Engineer: One phenylalanine on a target loop lies against two helices of the starting binder at once. The target is a PAS domain S-box protein from Nostoc sphaeroides, possibly just one domain of it: MGYLGEVTALISVPLFHFYDSLVLLSVLANASNSEKEVWLNRVNINQEKMQRWAHDAPMNYLHKFQLVEAEKARVLGQVLEAEEFYEQAIAGASENKFIQEEALAYELAAKFYLERGRLKINTVQLRIFGTNFRPVETRNFASLPRFLGLTELY

The starting design is a 68-residue minibinder: DDDDDDEKIAMMIAKAAMLRLVAKYGADPDDEEEIVDMLKKYAKEKGKNRSEEEIREVAKIMLKKMNQ

Folding the sequences together gives this model.
């Protein structure tokens, strides 16, 4: 574990905390109550570190912080907060050219709305996304994954 | 309405899928010829035989939708 290994680890440290939090939150629903407490505390510790990084270099880290906050709000049932953080994370990832994180943010947001769509989908439309997606254009774009053979992804 | 919500979800999924594809092949999402090259590589990797015309039509749709 030479100098190069230490430099490589330092470069990836914020990314480790980012994905560590996302993994924990993705499995939280299946956790026991005691596990939920421990895993949420670990996410909160990760977010304290991520928040400092987002303060020092917001273009690189703010959208990462926000995406984890969105997932945390989701698992806590804080619907309006989750929606707001997803929008912020998507916008930040897009503006700062983090293409894979933008894709991840869209995917997580879509799963969140899909889960709620089985319960209260029209409330989301009224509040947050007064979206200008036209049915024809949306349907044409949405069919592209099947045409390209991406169906196992979505 | 339920149709509006389904379309929003479908649009987000499509954007995620297209962005993952762009990232995988390193294409410029604003450059039609790079998108065409990406789609050709993807089709070949999946063993799909797509005509030049089909690929270019899809590329134009992707370019239009991803920049809206």
């Amino acid at each position: 574990m030479g100098y190069l290994g230490e430099v490589t680890a330092l470069i990836s440290v914020p990314l480790f905390h980012f994905y560590d939090s996302l993994v924990l939150l993705s499995v939280l629903a299946n956790a026991s109550n005691s596990e939920k407490e421990v895993w949420l505390n670990r996410v909160n510790i990760n977010q304290e570190k991520m928040q400092r990084w987002a303060h020092d270099a917001p273009m690189n880290y703010l959208h990462k912080f926000q995406l984890v906050e969105a997932e945390k709000a989701r698992v806590l049932g804080q619907v309006l907060e989750a929606e707001e953080f997803y929008e912020q994370a998507i916008a930040g990832a897009s503006e700062n050219k983090f293409i894979q994180e933008e894709a991840l943010a869209y995917e997580l947001a879509a799963k969140f709305y899909l889960e709620r769509g089985r319960l209260k989908i029209n409330t989301v439309q009224l509040r947050i996304f007064g979206t200008n997606f036209r049915p024809v254009e949306t349907r044409n774009f949405a069919s592209l994954p099947r045409f390209l053979g991406l169906t196992e992804l979505y | 309405d339920d149709d509006d919500d389904d379309e929003k979800i479908a649009m987000m999924i499509a954007k995620a899928a297209m962005l993952r594809l762009v990232a995988k092949y390193g294409a410029d999402p604003d450059d039609e010829e790079e998108i065409v090259d990406m789609l050709k590589k993807y089709a070949k990797e999946k063993g799909k035989n797509r005509s030049e015309e089909e690929i270019r039509e899809v590329a134009k749709i992707m370019l239009k939708k991803m920049n809206q």

Analyst: That residue is the target's Phe141, which meets the binder's first and third helices. None of these binders has been made or tested, so structures and outcomes alike are computed.

Engineer: What happens to binding when the binder carries Arg50→Tyr?

Analyst: Predicted binding stays about level, so we keep the starting design. Arg50, in a binder loop, rests on the target's Phe147 and hydrogen-bonds to its backbone. Tyrosine keeps the packing without the bond, which suggests the bond adds little.

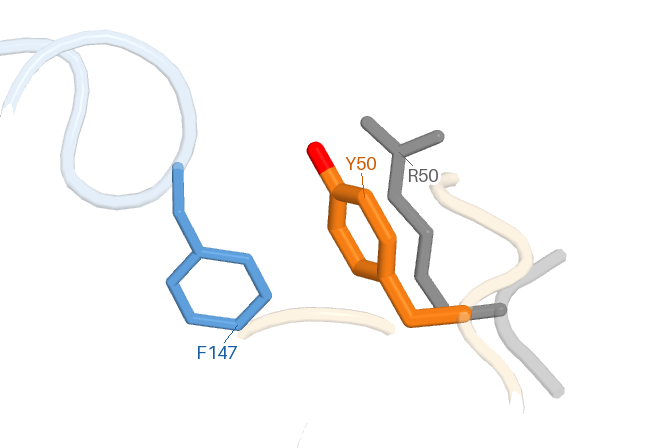
Arg50→Tyr beside the target's Phe147, with the old side chain gray, the new one orange and target residues blue. Only one of the repeated predictions is pictured each time, with dashes for its possible hydrogen bonds; only those that persist from model to model count as bonds in the text.

Engineer: Is Ile9→Val + Ala10→Leu + Ala43→Asn stronger, weaker or unchanged?

Analyst: Stronger in the prediction, and it becomes the best design so far. In the first helix, Val9 keeps isoleucine's contacts with the target's Tyr113 and Leu114. Ala10 only grazes the target's Ala142, whereas leucine reaches its Ile128. Position 43, in the second helix, makes no lasting contact either way. Added hydrophobic packing is a plausible cause, but no single swap can take the credit.

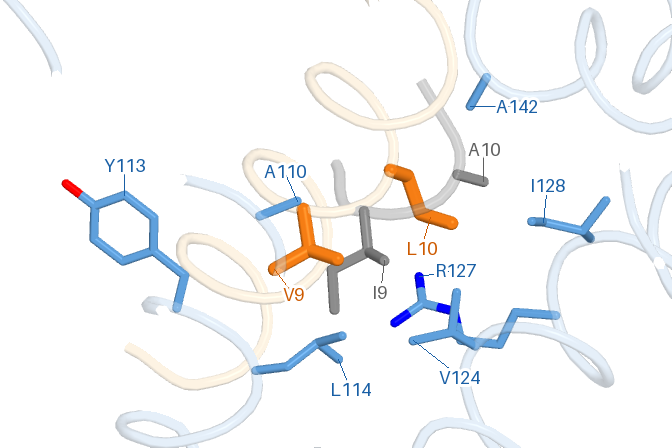
Ile9→Val and Ala10→Leu, with target residues including Tyr113, Leu114, Ile128 and Ala142.

Engineer: Does Lys65→Ile enhance affinity over that design?

Analyst: No, predicted affinity is diminished, and we keep lysine. Either side chain lies against the target's Phe141 from the third helix, but in this variant the binder's Ala14 and Lys15 lose that ring, and Ala14 also leaves the target's Pro145. A stiff, branched residue here may disturb how the first helix sits.

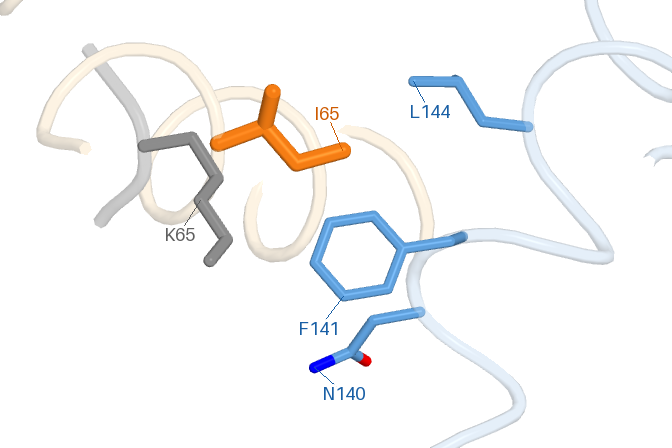
Lys65→Ile near the target's Asn140, Phe141 and Leu144.

Engineer: Is Arg50→Lys going to bind worse?

Analyst: No, about equally in the model, and it is not adopted. Lysine gives up both the packing and the hydrogen bond at the target's Phe147. The binder shifts, shedding some contacts while its Leu10 finds the target's Val124. Arginine's hold appears dispensable.

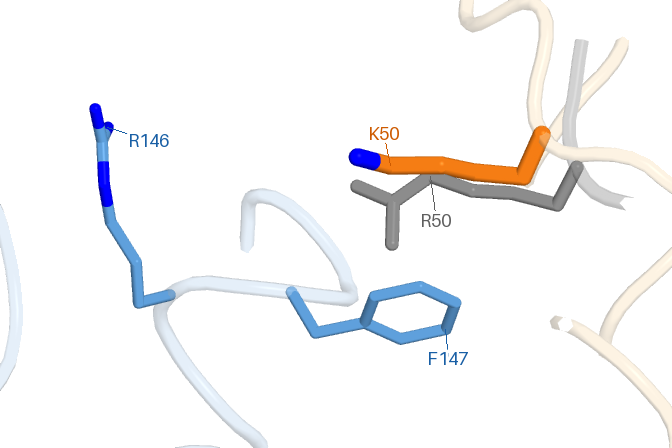
Arg50→Lys beside the target's Arg146 and Phe147.

Engineer: Following Glu57→Arg, how does the binder compare with the best design so far?

Analyst: It is expected to bind comparably, so glutamate stays. The third helix loses its salt bridge to the target's Arg139, and the new arginine finds no steady partner. That charge pair probably contributes little. Ala14 and Lys15 also leave the target's Phe141 again, so that loss alone cannot explain the Lys65→Ile result.

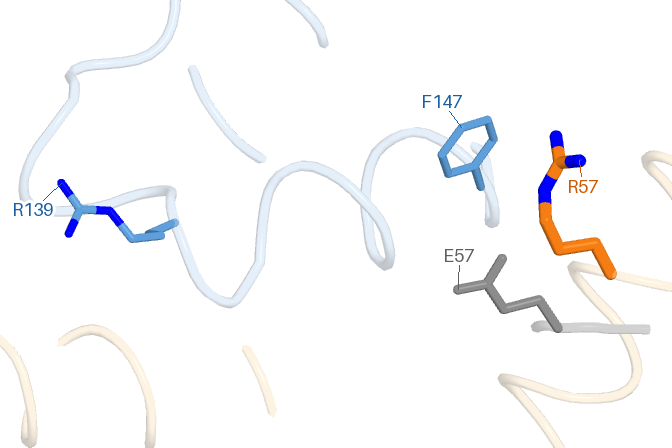
Glu57→Arg with the target's Arg139 and Phe147.

Engineer: How would binding shift with Arg20→Met?

Analyst: It would likely weaken a great deal, and the swap is dropped. Arg20, in the first helix, forms a salt bridge with the target's Glu107, which neutral methionine cannot make. The model no longer places the binder reliably, so there are no new contacts to test that explanation against.

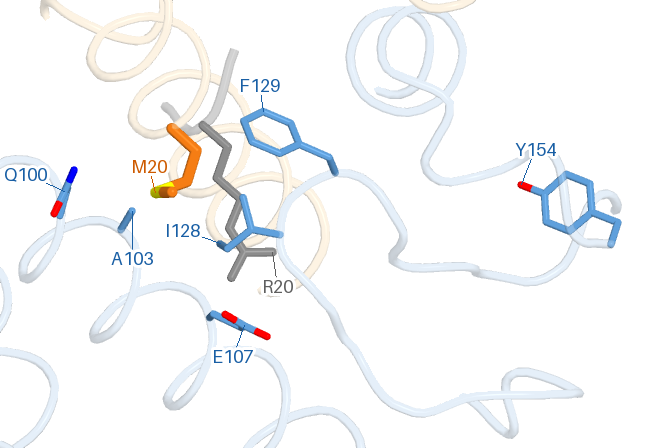
Arg20→Met among target residues including Ala103, Glu107 and Tyr154.

Engineer: What does Lys15→Ile do to binding?

Analyst: Predicted binding deteriorates sharply, so lysine remains. Its long chain extends from the first helix along the target's Tyr106 and Phe141. The variant has no trustworthy docked structure. Perhaps those rings suit a flexible chain or a positive tip, and isoleucine offers neither.

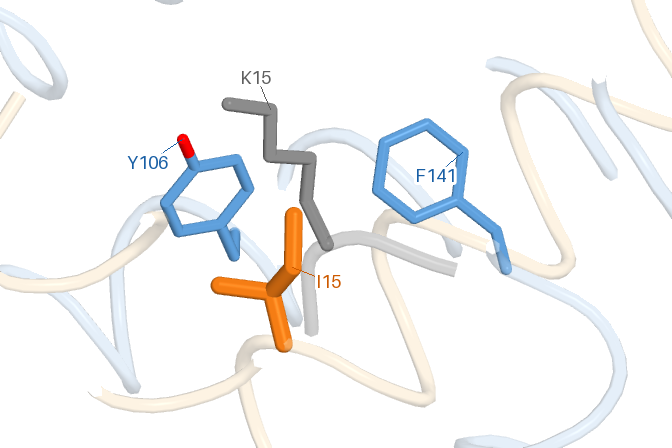
Lys15→Ile with the target's Tyr106 and Phe141.

Engineer: Where does Arg20→Ala fall: stronger, weaker or no change?

Analyst: Far weaker, by prediction, and we discard it. The bridge to the target's Glu107 is again impossible and the binder's placement uncertain. Both a long and a short nonpolar replacement fare badly in this design, so methionine's bulk alone is an unlikely explanation.

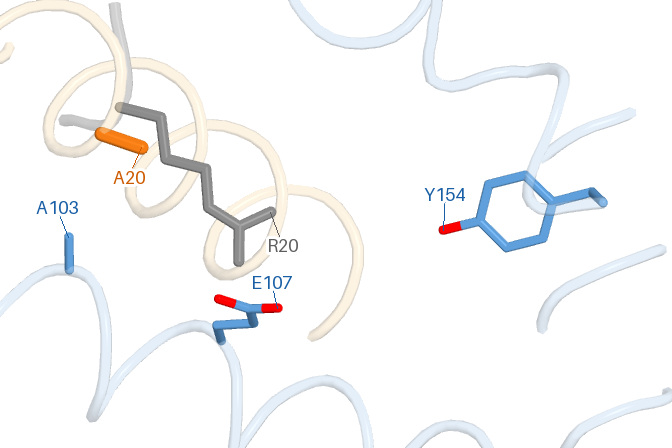
Arg20→Ala near the target's Ala103, Glu107 and Tyr154.

Engineer: Does Leu21→Val + Ala23→Met + Arg50→Tyr raise affinity?

Analyst: No, computed affinity falls, and none of these is kept. Beforehand, the binder's Leu21 leans on the target's Leu148, Ala23 brushes its Ile99 and Gln100, and Arg50 holds its Phe147. Afterwards no dependable arrangement emerges. Tyr50 alone is neutral in the starting design, which casts suspicion on the first-helix swaps without separating them.

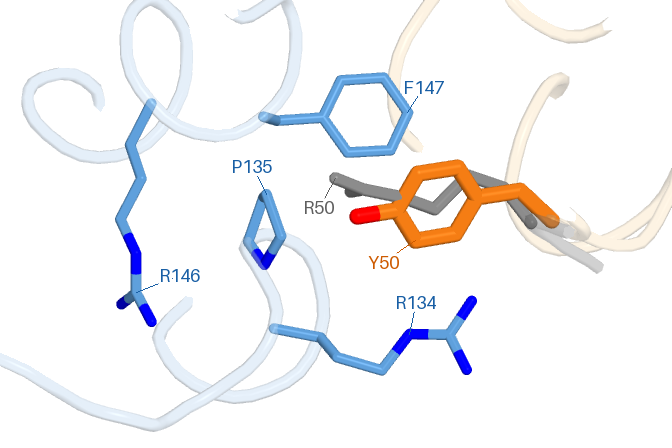
Arg50→Tyr, one swap of this variant, with the target's Arg134, Pro135, Arg146 and Phe147.

Engineer: Will Asp5→Asn bind the target worse?

Analyst: No, it is predicted to bind better and is now the best design so far. Near the start of the first helix, aspartate skims the target's Gly117, and asparagine skims both that and Tyr113. Elsewhere the binder's Ile13 loses the target's Pro145, and Ile61 loses Phe141. These contacts don't explain the gain, though removing a charge from a very acidic stretch might help.

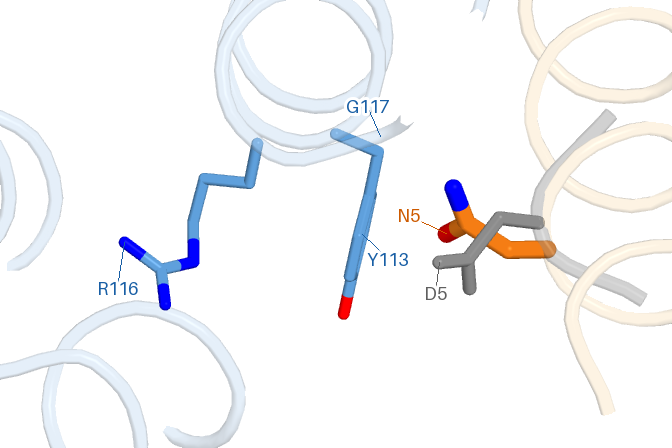
Asp5→Asn near the target's Tyr113, Arg116 and Gly117.

Engineer: How does Ala14→Leu compare with that design?

Analyst: It binds better in the model, and we carry it forward. Alanine, midway along the first helix, touches the target's Phe141 and Pro145, while leucine meets Phe133 and Leu144. The binder settles differently: its Leu10 gains the target's Phe129, its Tyr42 gains Phe147, and its Met11 leaves Phe141. The larger side chain seems to fill this hydrophobic patch more fully.

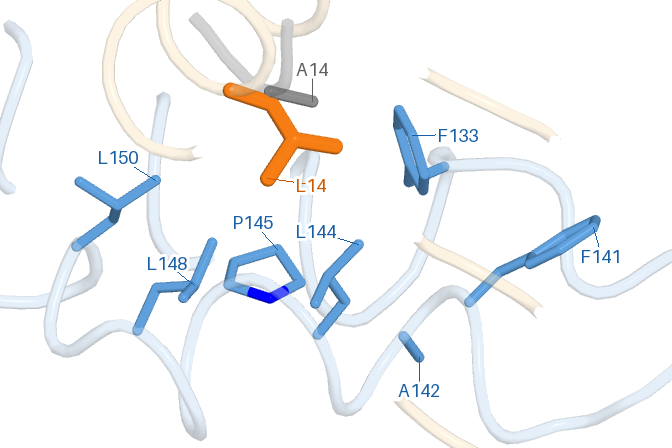
Ala14→Leu among target residues including Phe133, Phe141, Leu144 and Pro145.

Engineer: How would binding respond to Lys8→Met?

Analyst: It would probably not shift, so we leave it out. At this stage Lys8, in the first helix, has no persistent target contact, and methionine settles on the target's Tyr113. The binder's Val9 already covers part of that ring, so more packing may be redundant.

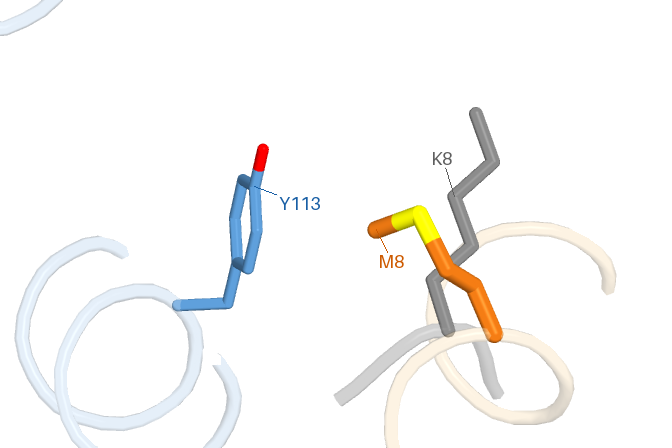
Lys8→Met beside the target's Tyr113.

Engineer: What becomes of binding with Val22→Ala?

Analyst: It is expected to stay level, and valine is retained. Late in the first helix, valine presses on the target's Ile99, which alanine hardly reaches. The binder's Leu10 and Tyr42 lose their recently gained contacts, while its Asp30 pairs with the target's Lys97. Either the changes offset each other or they matter little.

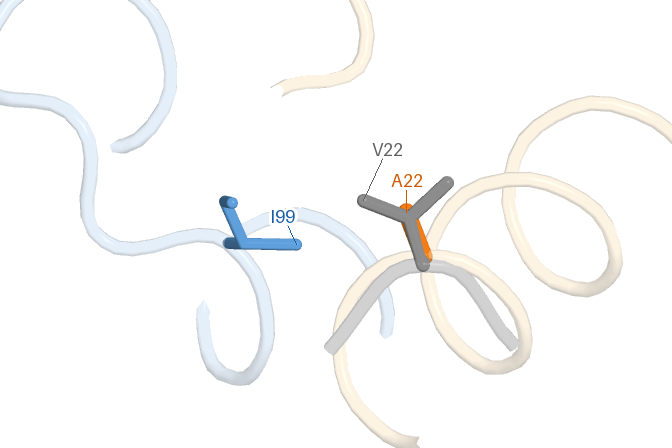
Val22→Ala beside the target's Ile99.

Engineer: And Leu39→Met: stronger, weaker or the same?

Analyst: No predicted change, so leucine stays. Both side chains reach the target's Phe147 from the second helix. The binder's Tyr42 lets go of that ring as its Leu14 picks up Phe141. These similarly sized hydrophobic residues look interchangeable here.

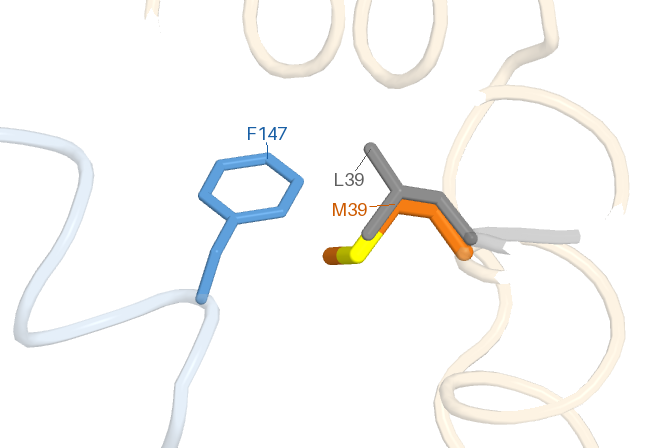
Leu39→Met beside the target's Phe147.

Engineer: Does Arg50→Tyr enhance affinity in the current design?

Analyst: No, modelled affinity is comparable, and arginine stays. By now it simply lies against the target's Phe147 with no hydrogen bond, and tyrosine does the same. This loop position again seems tolerant.

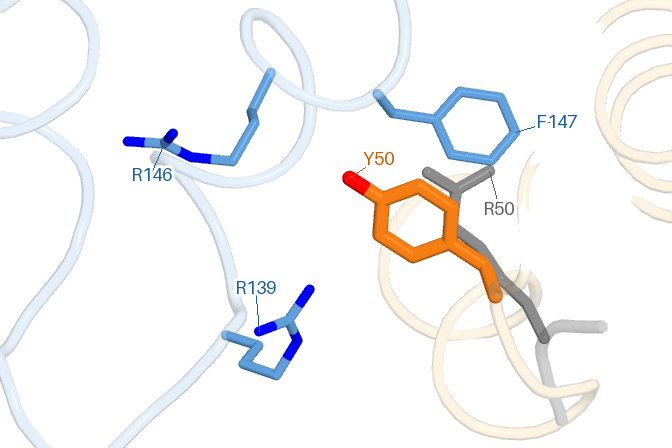
Arg50→Tyr with the target's Arg139, Arg146 and Phe147.

Engineer: Is Arg20→Ser going to bind worse?

Analyst: No, better according to the prediction, and we adopt it. Serine gives up the packing and salt bridge with the target's Glu107 and only just reaches Ala103. Elsewhere, the binder's Lys48 pairs with the target's Glu152, and its Glu57 and Ile61 meet Pro135 and Arg134, respectively. So the Glu107 bridge is not always needed. Methionine and alanine come before Asn5 and Leu14, whose arrival may make arginine expendable. Alternatively, this position may prefer a polar residue. The variants cannot distinguish those readings.

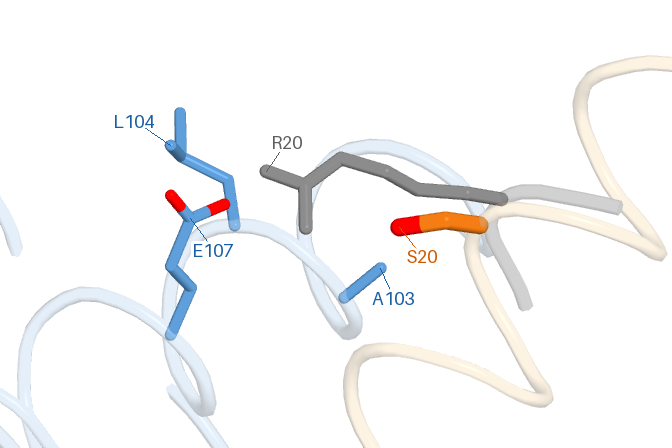
Arg20→Ser near the target's Ala103, Leu104 and Glu107.

Engineer: Which design is best overall?

Analyst: That one, carrying Asp5→Asn + Ile9→Val + Ala10→Leu + Ala14→Leu + Arg20→Ser + Ala43→Asn. It is predicted to bind far better than the start, with a confidently modelled interface: DDDDNDEKVLMMILKAAMLSLVAKYGADPDDEEEIVDMLKKYNKEKGKNRSEEEIREVAKIMLKKMNQ

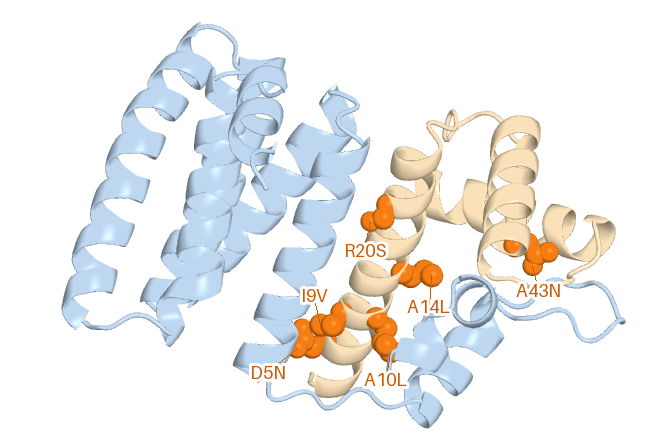
The final complex, with the target pale blue, the binder pale orange and side chains that differ from the start as orange spheres.

Engineer: What does this target want from a binder?

Analyst: The predictions favor a largely hydrophobic face on the first helix. The binder's Val9 and Met12 cover the target's Tyr113, Leu19 lies against Ile99 and Tyr106, and Leu10 and Leu14 engage the patch formed by Ile121, Phe129, Phe133 and Leu144. Leucine at 14 has the clearest individual support. The binder's Leu39, Tyr42, Ile55 and Val58 add nonpolar contact around the target's Phe147.

They also favor long, flexible lysines at binder positions 15 and 65, neutral asparagine at 5, and small, polar serine at 20 once the other swaps are present. Positions 8, 22, 39, 50 and 57 tolerate the swaps tried. The things to avoid are isoleucine at 15 or 65, the combination of Val21, Met23 and Tyr50, and methionine or alanine at 20, at least without Asn5 and Leu14.